The site on this transcription-repair coupling factor from Spirosoma posed a problem of mixed chemistry. Along a helical stretch, hydrophobic side chains sat among acidic and polar ones, and the neighbouring strands offered both greasy surface and backbone groups. A nanobody had to cover the nonpolar parts without leaving buried polar groups short of partners.

The target sequence was: MFVHTVFFWLRHPESQDDHQALRAGLEGLKSITDITTAYVGTPAETRRPVIDHSYDFALTLVFADKAAHDAYQVHPGHLAFVDKCSHLWERVQIYDAVS

The starting nanobody was: QVQLVESGGGLVQAGGSLKVSCAASGRSISEYSMAWFRQAPGKEREFVSGIYRLGGTLYADSVKGRFTISRDNTKNTVSLQMDSLKPEDTAVYYCAAIPPYLLNIYEPEDYDYWGQGTQVTVSS

Co-folded model of the target and the binder:
Amino acid sequence: MFVHTVFFWLRHPESQDDHQALRAGLEGLKSITDITTAYVGTPAETRRPVIDHSYDFALTLVFADKAAHDAYQVHPGHLAFVDKCSHLWERVQIYDAVS
Amino acid sequence: QVQLVESGGGLVQAGGSLKVSCAASGRSISEYSMAWFRQAPGKEREFVSGIYRLGGTLYADSVKGRFTISRDNTKNTVSLQMDSLKPEDTAVYYCAAIPPYLLNIYEPEDYDYWGQGTQVTVSS
Repeated sequence: MFVHTVFFWLRHPESQDDHQALRAGLEGLKSITDITTAYVGTPAETRRPVIDHSYDFALTLVFADKAAHDAYQVHPGHLAFVDKCSHLWERVQIYDAVS
Repeated sequence: QVQLVESGGGLVQAGGSLKVSCAASGRSISEYSMAWFRQAPGKEREFVSGIYRLGGTLYADSVKGRFTISRDNTKNTVSLQMDSLKPEDTAVYYCAAIPPYLLNIYEPEDYDYWGQGTQVTVSS
């Protein structure tokens, strides 16, 4: 399994329109067939010093292997997401893990 | 495939302004996300600013509010307007291009295409 986790910080976190636009873009990614499992979320209601809740969205994508992840990266739907949504965020952080 | 040539560097007094430009040839910059990196003597190359294919922009915290990245696909150029310059901004400035589908444009190791750099020197 290859797990691709992405955290997004909106440029304007107070904007409901921007929040809705990024959510719609992230939900649209789920239709890409290389993905085994997908979750789109926001910070949970947990507050400990070790918990970073400063991001606005979390995207968790599970792939069968690295090759499926790499196919997703170049997929036209992924490029369309970046084209449509990249103006919405000011910061992105990625964590990739294997099991 | 794409060739990048920076220009516009020079010597400027602290508090001054300077604009550096990156001319691309061989391919259109409309096919890339673009970024500026800088390298001061004895330091690692660091991210300054980036611009996604369709206009999203990113800035390092150290330059936010002072620097403005822009692209002109018609002229095939990327520019960095640098205002309120500080001696700490002294570096060689490099233009770079990366595939447009990548979300993270901060990492110099991900970039395939680089210019040769232009020197910016800010005197106090």

Numbering runs sequentially along each chain, not by an antibody convention. All structures and outcomes here were predictions, with no binding measurements behind them.

At the start, the binder's CDR2 lay against the target's helical residues L79, V82, D83 and S86, while CDR3 reached from Q73 and V74 across to the strands. Each design was made from the best so far, the working design.

Relative to the starting nanobody, Y52P with Y101S greatly weakened the predicted association. In CDR2, Y52 had rested on the target's V82, S86 and W89 and hydrogen-bonded to W89. In CDR3, Y101 had covered the target's Q73, V74 and L79, with a backbone hydrogen bond to H78. The variant could not be placed reliably, plausibly because both loops had lost an aromatic ring.

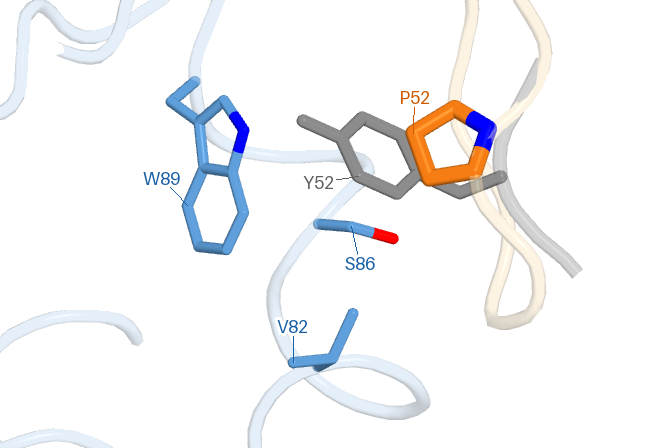
Y52P laid onto the earlier pose beside target V82, S86 and W89, with the old side chain gray, the new one orange and target residues blue. Dashes in these pictures mark polar contacts in a single prediction; only those that persist from model to model count as bonds in the text.

The Y52F, G56S, N104T variant was predicted to gain affinity. F52 gave up the hydrogen bond to the target's W89 and lay against V82, D83 and S86. Where glycine had only grazed the target, S56 hydrogen-bonded to both the side chain and backbone of D83, a natural role for a small hydroxyl. In CDR3, T104 met the target's V92 and Y106 found the backbone of E90, although L103 left V6 and F81. The credit could not be divided, and all three replacements entered the working design.

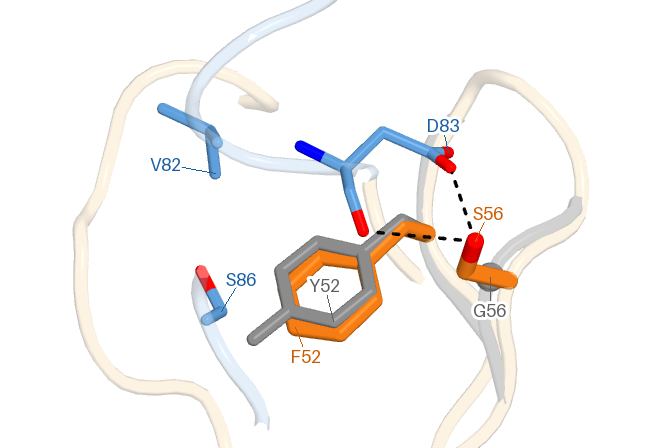
Y52F and G56S near target V82, D83 and S86, with the old binder laid onto the new pose.

The L58Y, L102F, Y106F variant was about as good a predicted binder as the working design. Y58 kept the leucine's contact with the target's H87 and added hydrogen bonds to S86 and the H87 backbone. F106, lacking a hydroxyl, lost the bond to the target's E90, and position 102 still only brushed V82. Gain and loss may have cancelled, and nothing was carried forward.

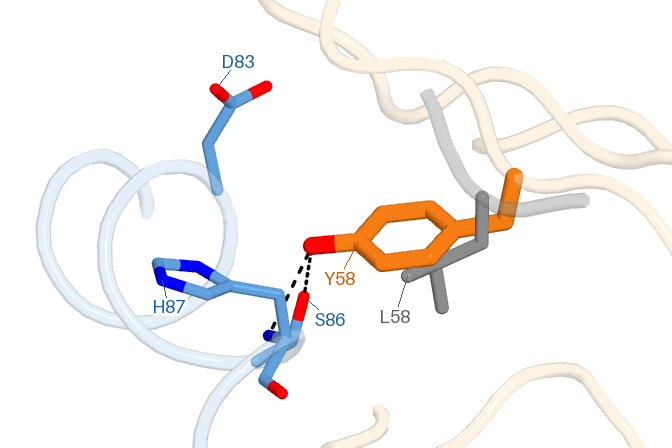
L58Y with target D83, S86 and H87.

With F52Y, Y101K and Y106S, the computed binding was far worse. Y52 recovered its hydrogen bond to the target's W89, but S106 lost steady contact altogether. K101 lay along the target's V74 and L79 and made a backbone bond to H78, yet no longer covered Q73. The binder's R53 regained a salt bridge to D83, while L54 left A80. Apparently the extra polar contacts did not make up for the lost rings and packing.

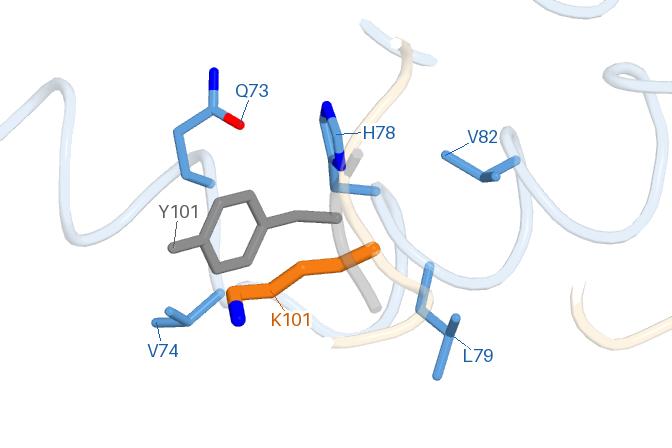
Y101K with target Q73, V74, H78, L79 and V82.

In the model, F52Y with R53T probably impaired recognition of the target. Y52 touched the same target residues as the phenylalanine, so its hydroxyl brought no evident benefit. R53 had leaned on the target's L79, whereas the shorter threonine only skimmed D83. Either replacement could have been responsible.

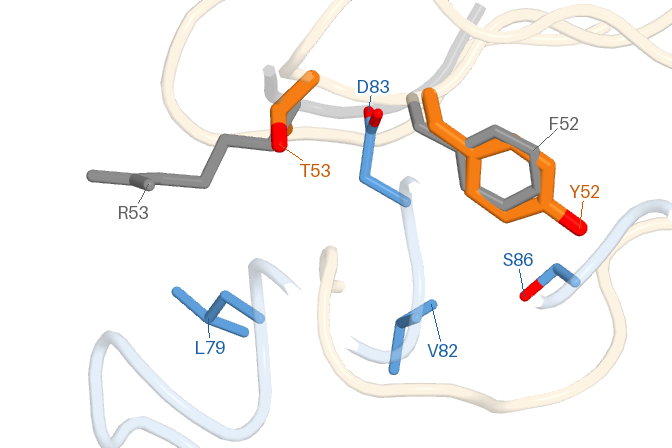
F52Y and R53T with target L79, V82, D83 and S86.

R53Q and P100I came next, and predicted binding was sharply diminished. Q53 also let go of the target's L79. I100 kept the proline's contact with L79, but the neighbouring Y101 slipped off the target's V74. Proline restricts the backbone, so it may have been holding this part of CDR3 in register.

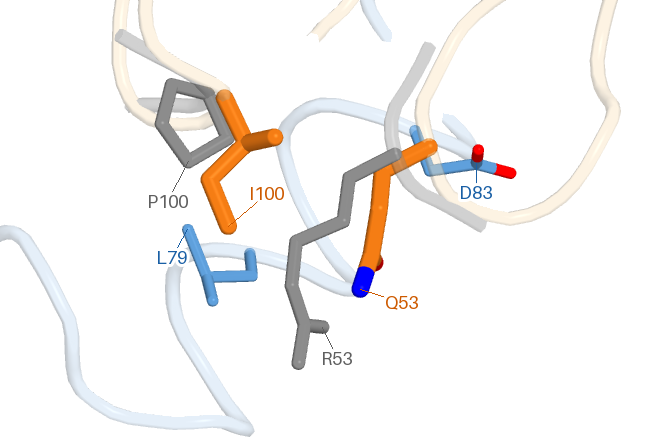
P100I and R53Q with target L79 and D83.

Relative to the working design, F52I with Y101E greatly weakened the modelled association, and no dependable pose emerged. A branched aliphatic replaced the flat ring on the target's V82, D83 and S86, and a carboxylate replaced the ring on Q73 and V74. A charge would be a poor cover for valine, though the loss could have come from either loop.

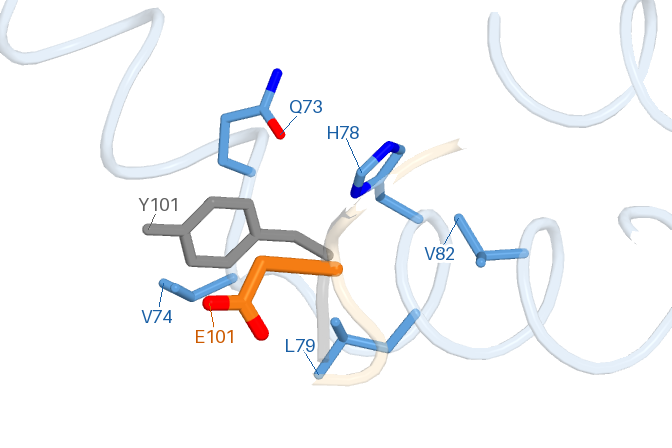
Y101E with target Q73, V74, H78, L79 and V82.

The S56I variant was expected to lose much of its affinity. The serine's hydrogen bonds to the target's D83 disappeared, and the isoleucine lay against H87 instead. The binder's R53 also lost L79, and Y106 its bond to E90. This single replacement suggested that position 56 needed a small polar group to satisfy the aspartate, and that hydrophobic bulk was no substitute.

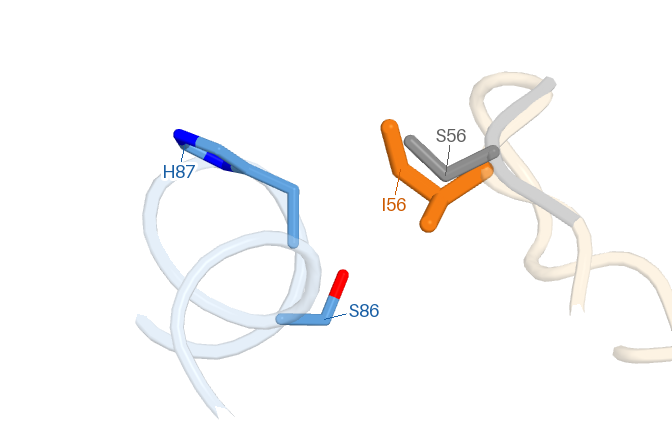
S56I near target S86 and H87, with the old binder laid onto the new pose.

The L102A, E107I variant was a better predicted binder than the working design, and took its place. Both positions were in CDR3. Residue 102 hardly reached the target's V82 before or after, and residue 107 had no steady contact in either form. The contacts did not explain the gain; an effect on loop shape or charge was only a possibility.

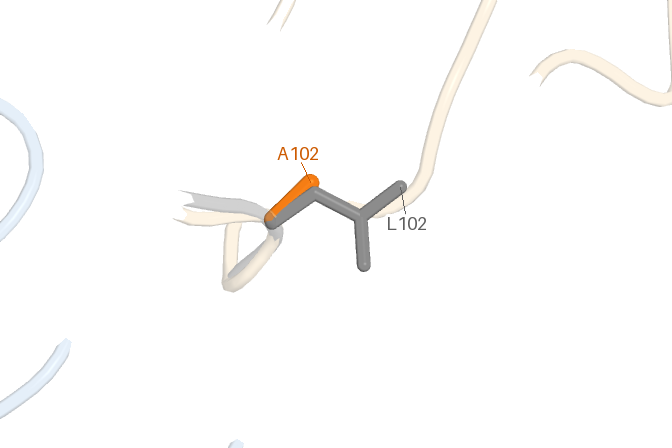
L102A, with no target residue close enough to be drawn.

For L54P, Y101F and A102V together, the prediction was much poorer binding, with no trustworthy placement on the target. L54 had covered the target's A80 and D83 and made a backbone hydrogen bond to D83. Proline has no amide hydrogen to donate and could have distorted CDR2. Its effect could not be separated from removing the hydroxyl at 101 or enlarging the peripheral residue 102.

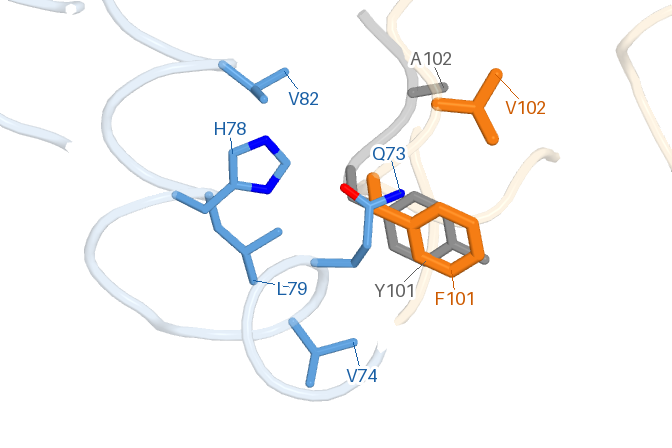
Y101F and A102V laid onto the earlier pose near target Q73, V74, H78, L79 and V82.

According to the model, R53V probably enhanced recognition, and it joined the working design. The valine itself made no steady contact. Instead, the binder's L54 took over the target's L79 from the arginine, giving up its own backbone bond to D83. The benefit seemed indirect, with leucine now meeting leucine. Threonine and glutamine at 53 had not brought that shift, though each had come with another replacement.

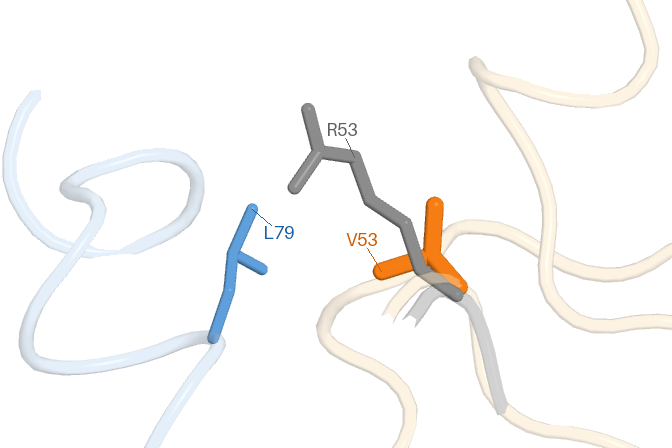
R53V with target L79.

G55S and Y101F were then examined together, and they reduced predicted binding. S55 kept the glycine's backbone bond to the target's D83, and F101 still lay on Q73 and V74. The visible change was in the binder's L54, which left L79 and resumed its bond to D83. A side chain at 55 may have nudged the loop back, although the missing hydroxyl at 101 could also have mattered.

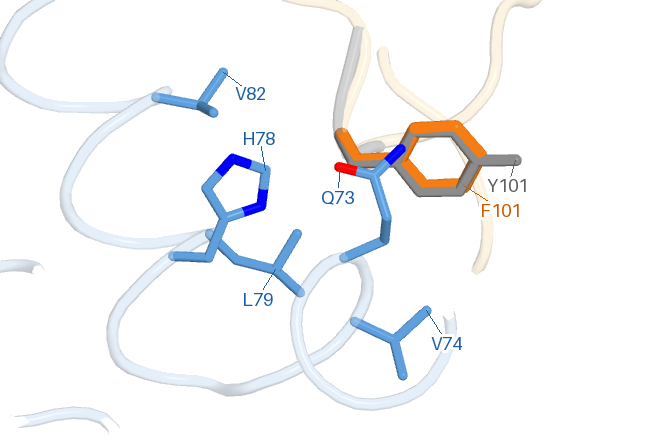
Y101F with target Q73, V74, H78, L79 and V82.

Against the working design, F52Y, S56G and Y106N weakened the computed association. Y52 added contact with the target's D83, but G56 retained only a backbone bond to that residue, losing what the serine side chain had supplied. N106 no longer reached the target's E90, and the binder's L58 came away from H87. The loss was consistent with a role for the hydroxyls at 56 and 106, without isolating either.

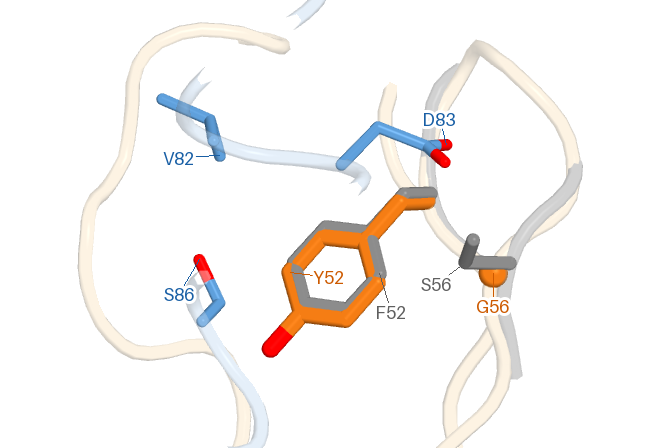
F52Y and S56G with target V82, D83 and S86.

The F52Y, Y101W, L103F variant was predicted to lose a great deal of affinity. L103 had sat on the target's F8, W89 and V92, and the phenylalanine extended this to V6, F81, V82 and I94. W101 stayed on Q73 and V74, Y52 hydrogen-bonded to S86, and the only contact lost was between the binder's L58 and H87. The contacts gave little account of so large a drop, though the bigger rings may have strained the fit.

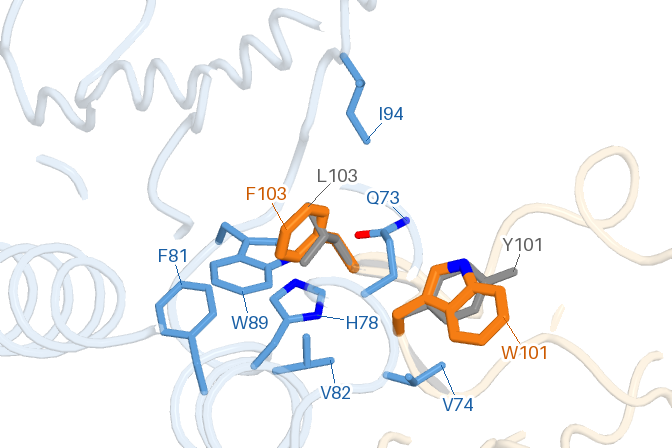
L103F and Y101W with target Q73, V74, H78, F81, V82, W89 and I94.

The L54V, Y106L variant was a far worse predicted binder than the working design. The shorter V54 kept the target's L79 and D83 but no longer reached A80. L106 could not reproduce the tyrosine's hydrogen bond to the E90 backbone and only grazed R11 and E90. New contacts from the binder's L103 to V6 and I94 evidently did not compensate.

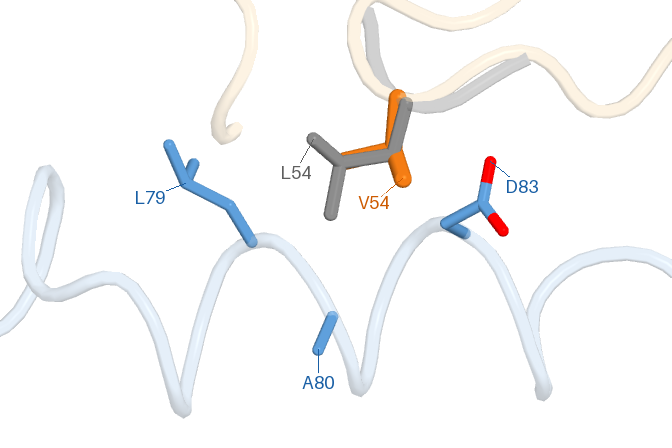
L54V with target L79, A80 and D83.

With S56M and A102E, modelled binding was worse. Methionine still lay against the target's D83 and kept a backbone bond to it, but lost the serine's other hydrogen bonds, and the binder's L54 again left L79. E102 remained at the margin of V82. As with isoleucine and glycine, the missing hydroxyl at 56 was a likely cause, although the new charge may have contributed.

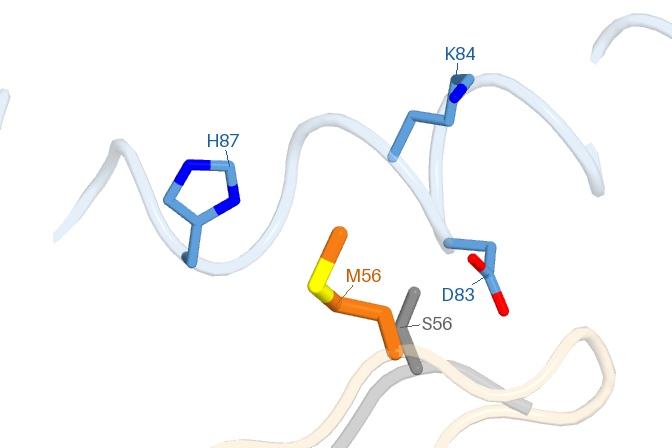
S56M with target D83, K84 and H87.

In the model, L58F with I105L probably enhanced recognition, and both were kept. F58 extended the leucine's contact with the target's H87 to S86, as a broad ring might over the end of a helix. Residue 105 had no steady contact before or after, and the binder's L103 lost F8. The ring was the more visible explanation, but it was not tested alone, and tyrosine here had given no net gain alongside other replacements.

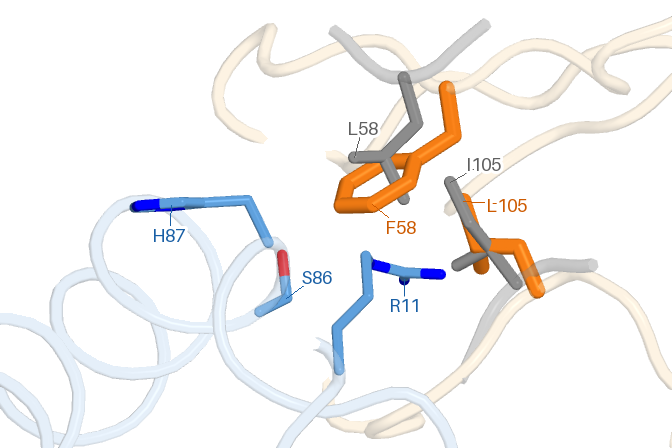
L58F and I105L with target R11, S86 and H87.

That design was the best overall, with a confidently modelled interface and far better predicted binding than the start. It carried Y52F, R53V, G56S, L58F, L102A, N104T, I105L and E107I.

Its sequence was: QVQLVESGGGLVQAGGSLKVSCAASGRSISEYSMAWFRQAPGKEREFVSGIFVLGSTFYADSVKGRFTISRDNTKNTVSLQMDSLKPEDTAVYYCAAIPPYALTLYIPEDYDYWGQGTQVTVSS

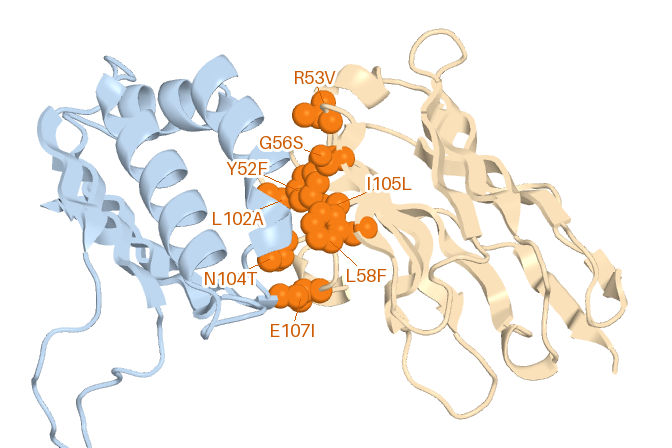
The final complex, with the target pale blue, the binder pale orange and side chains that differ from the start as orange spheres.

The predictions favored a binder that met the target's D83 with hydrogen bonds from the G55 backbone and a serine at 56, and surrounded them with nonpolar side chains. These were phenylalanine at 52 on the target's V82 and S86, leucine at 54 across L79 and A80, and phenylalanine at 58 on S86 and H87. Valine served better than arginine at 53, and the starting salt bridges proved dispensable. In CDR3, the favored set was P100 on the target's L79, Y101 on Q73 and V74, L103 on W89 and V92, and Y106 bonded to the E90 backbone.

The clearest thing to avoid was hydrophobic bulk at 56. Designs that put proline into CDR2, shortened L54, replaced Y101 or removed the ring at 52 or 106 also fared worse, though always with other replacements present. Extra contact from larger side chains was not by itself a sign of better predicted binding.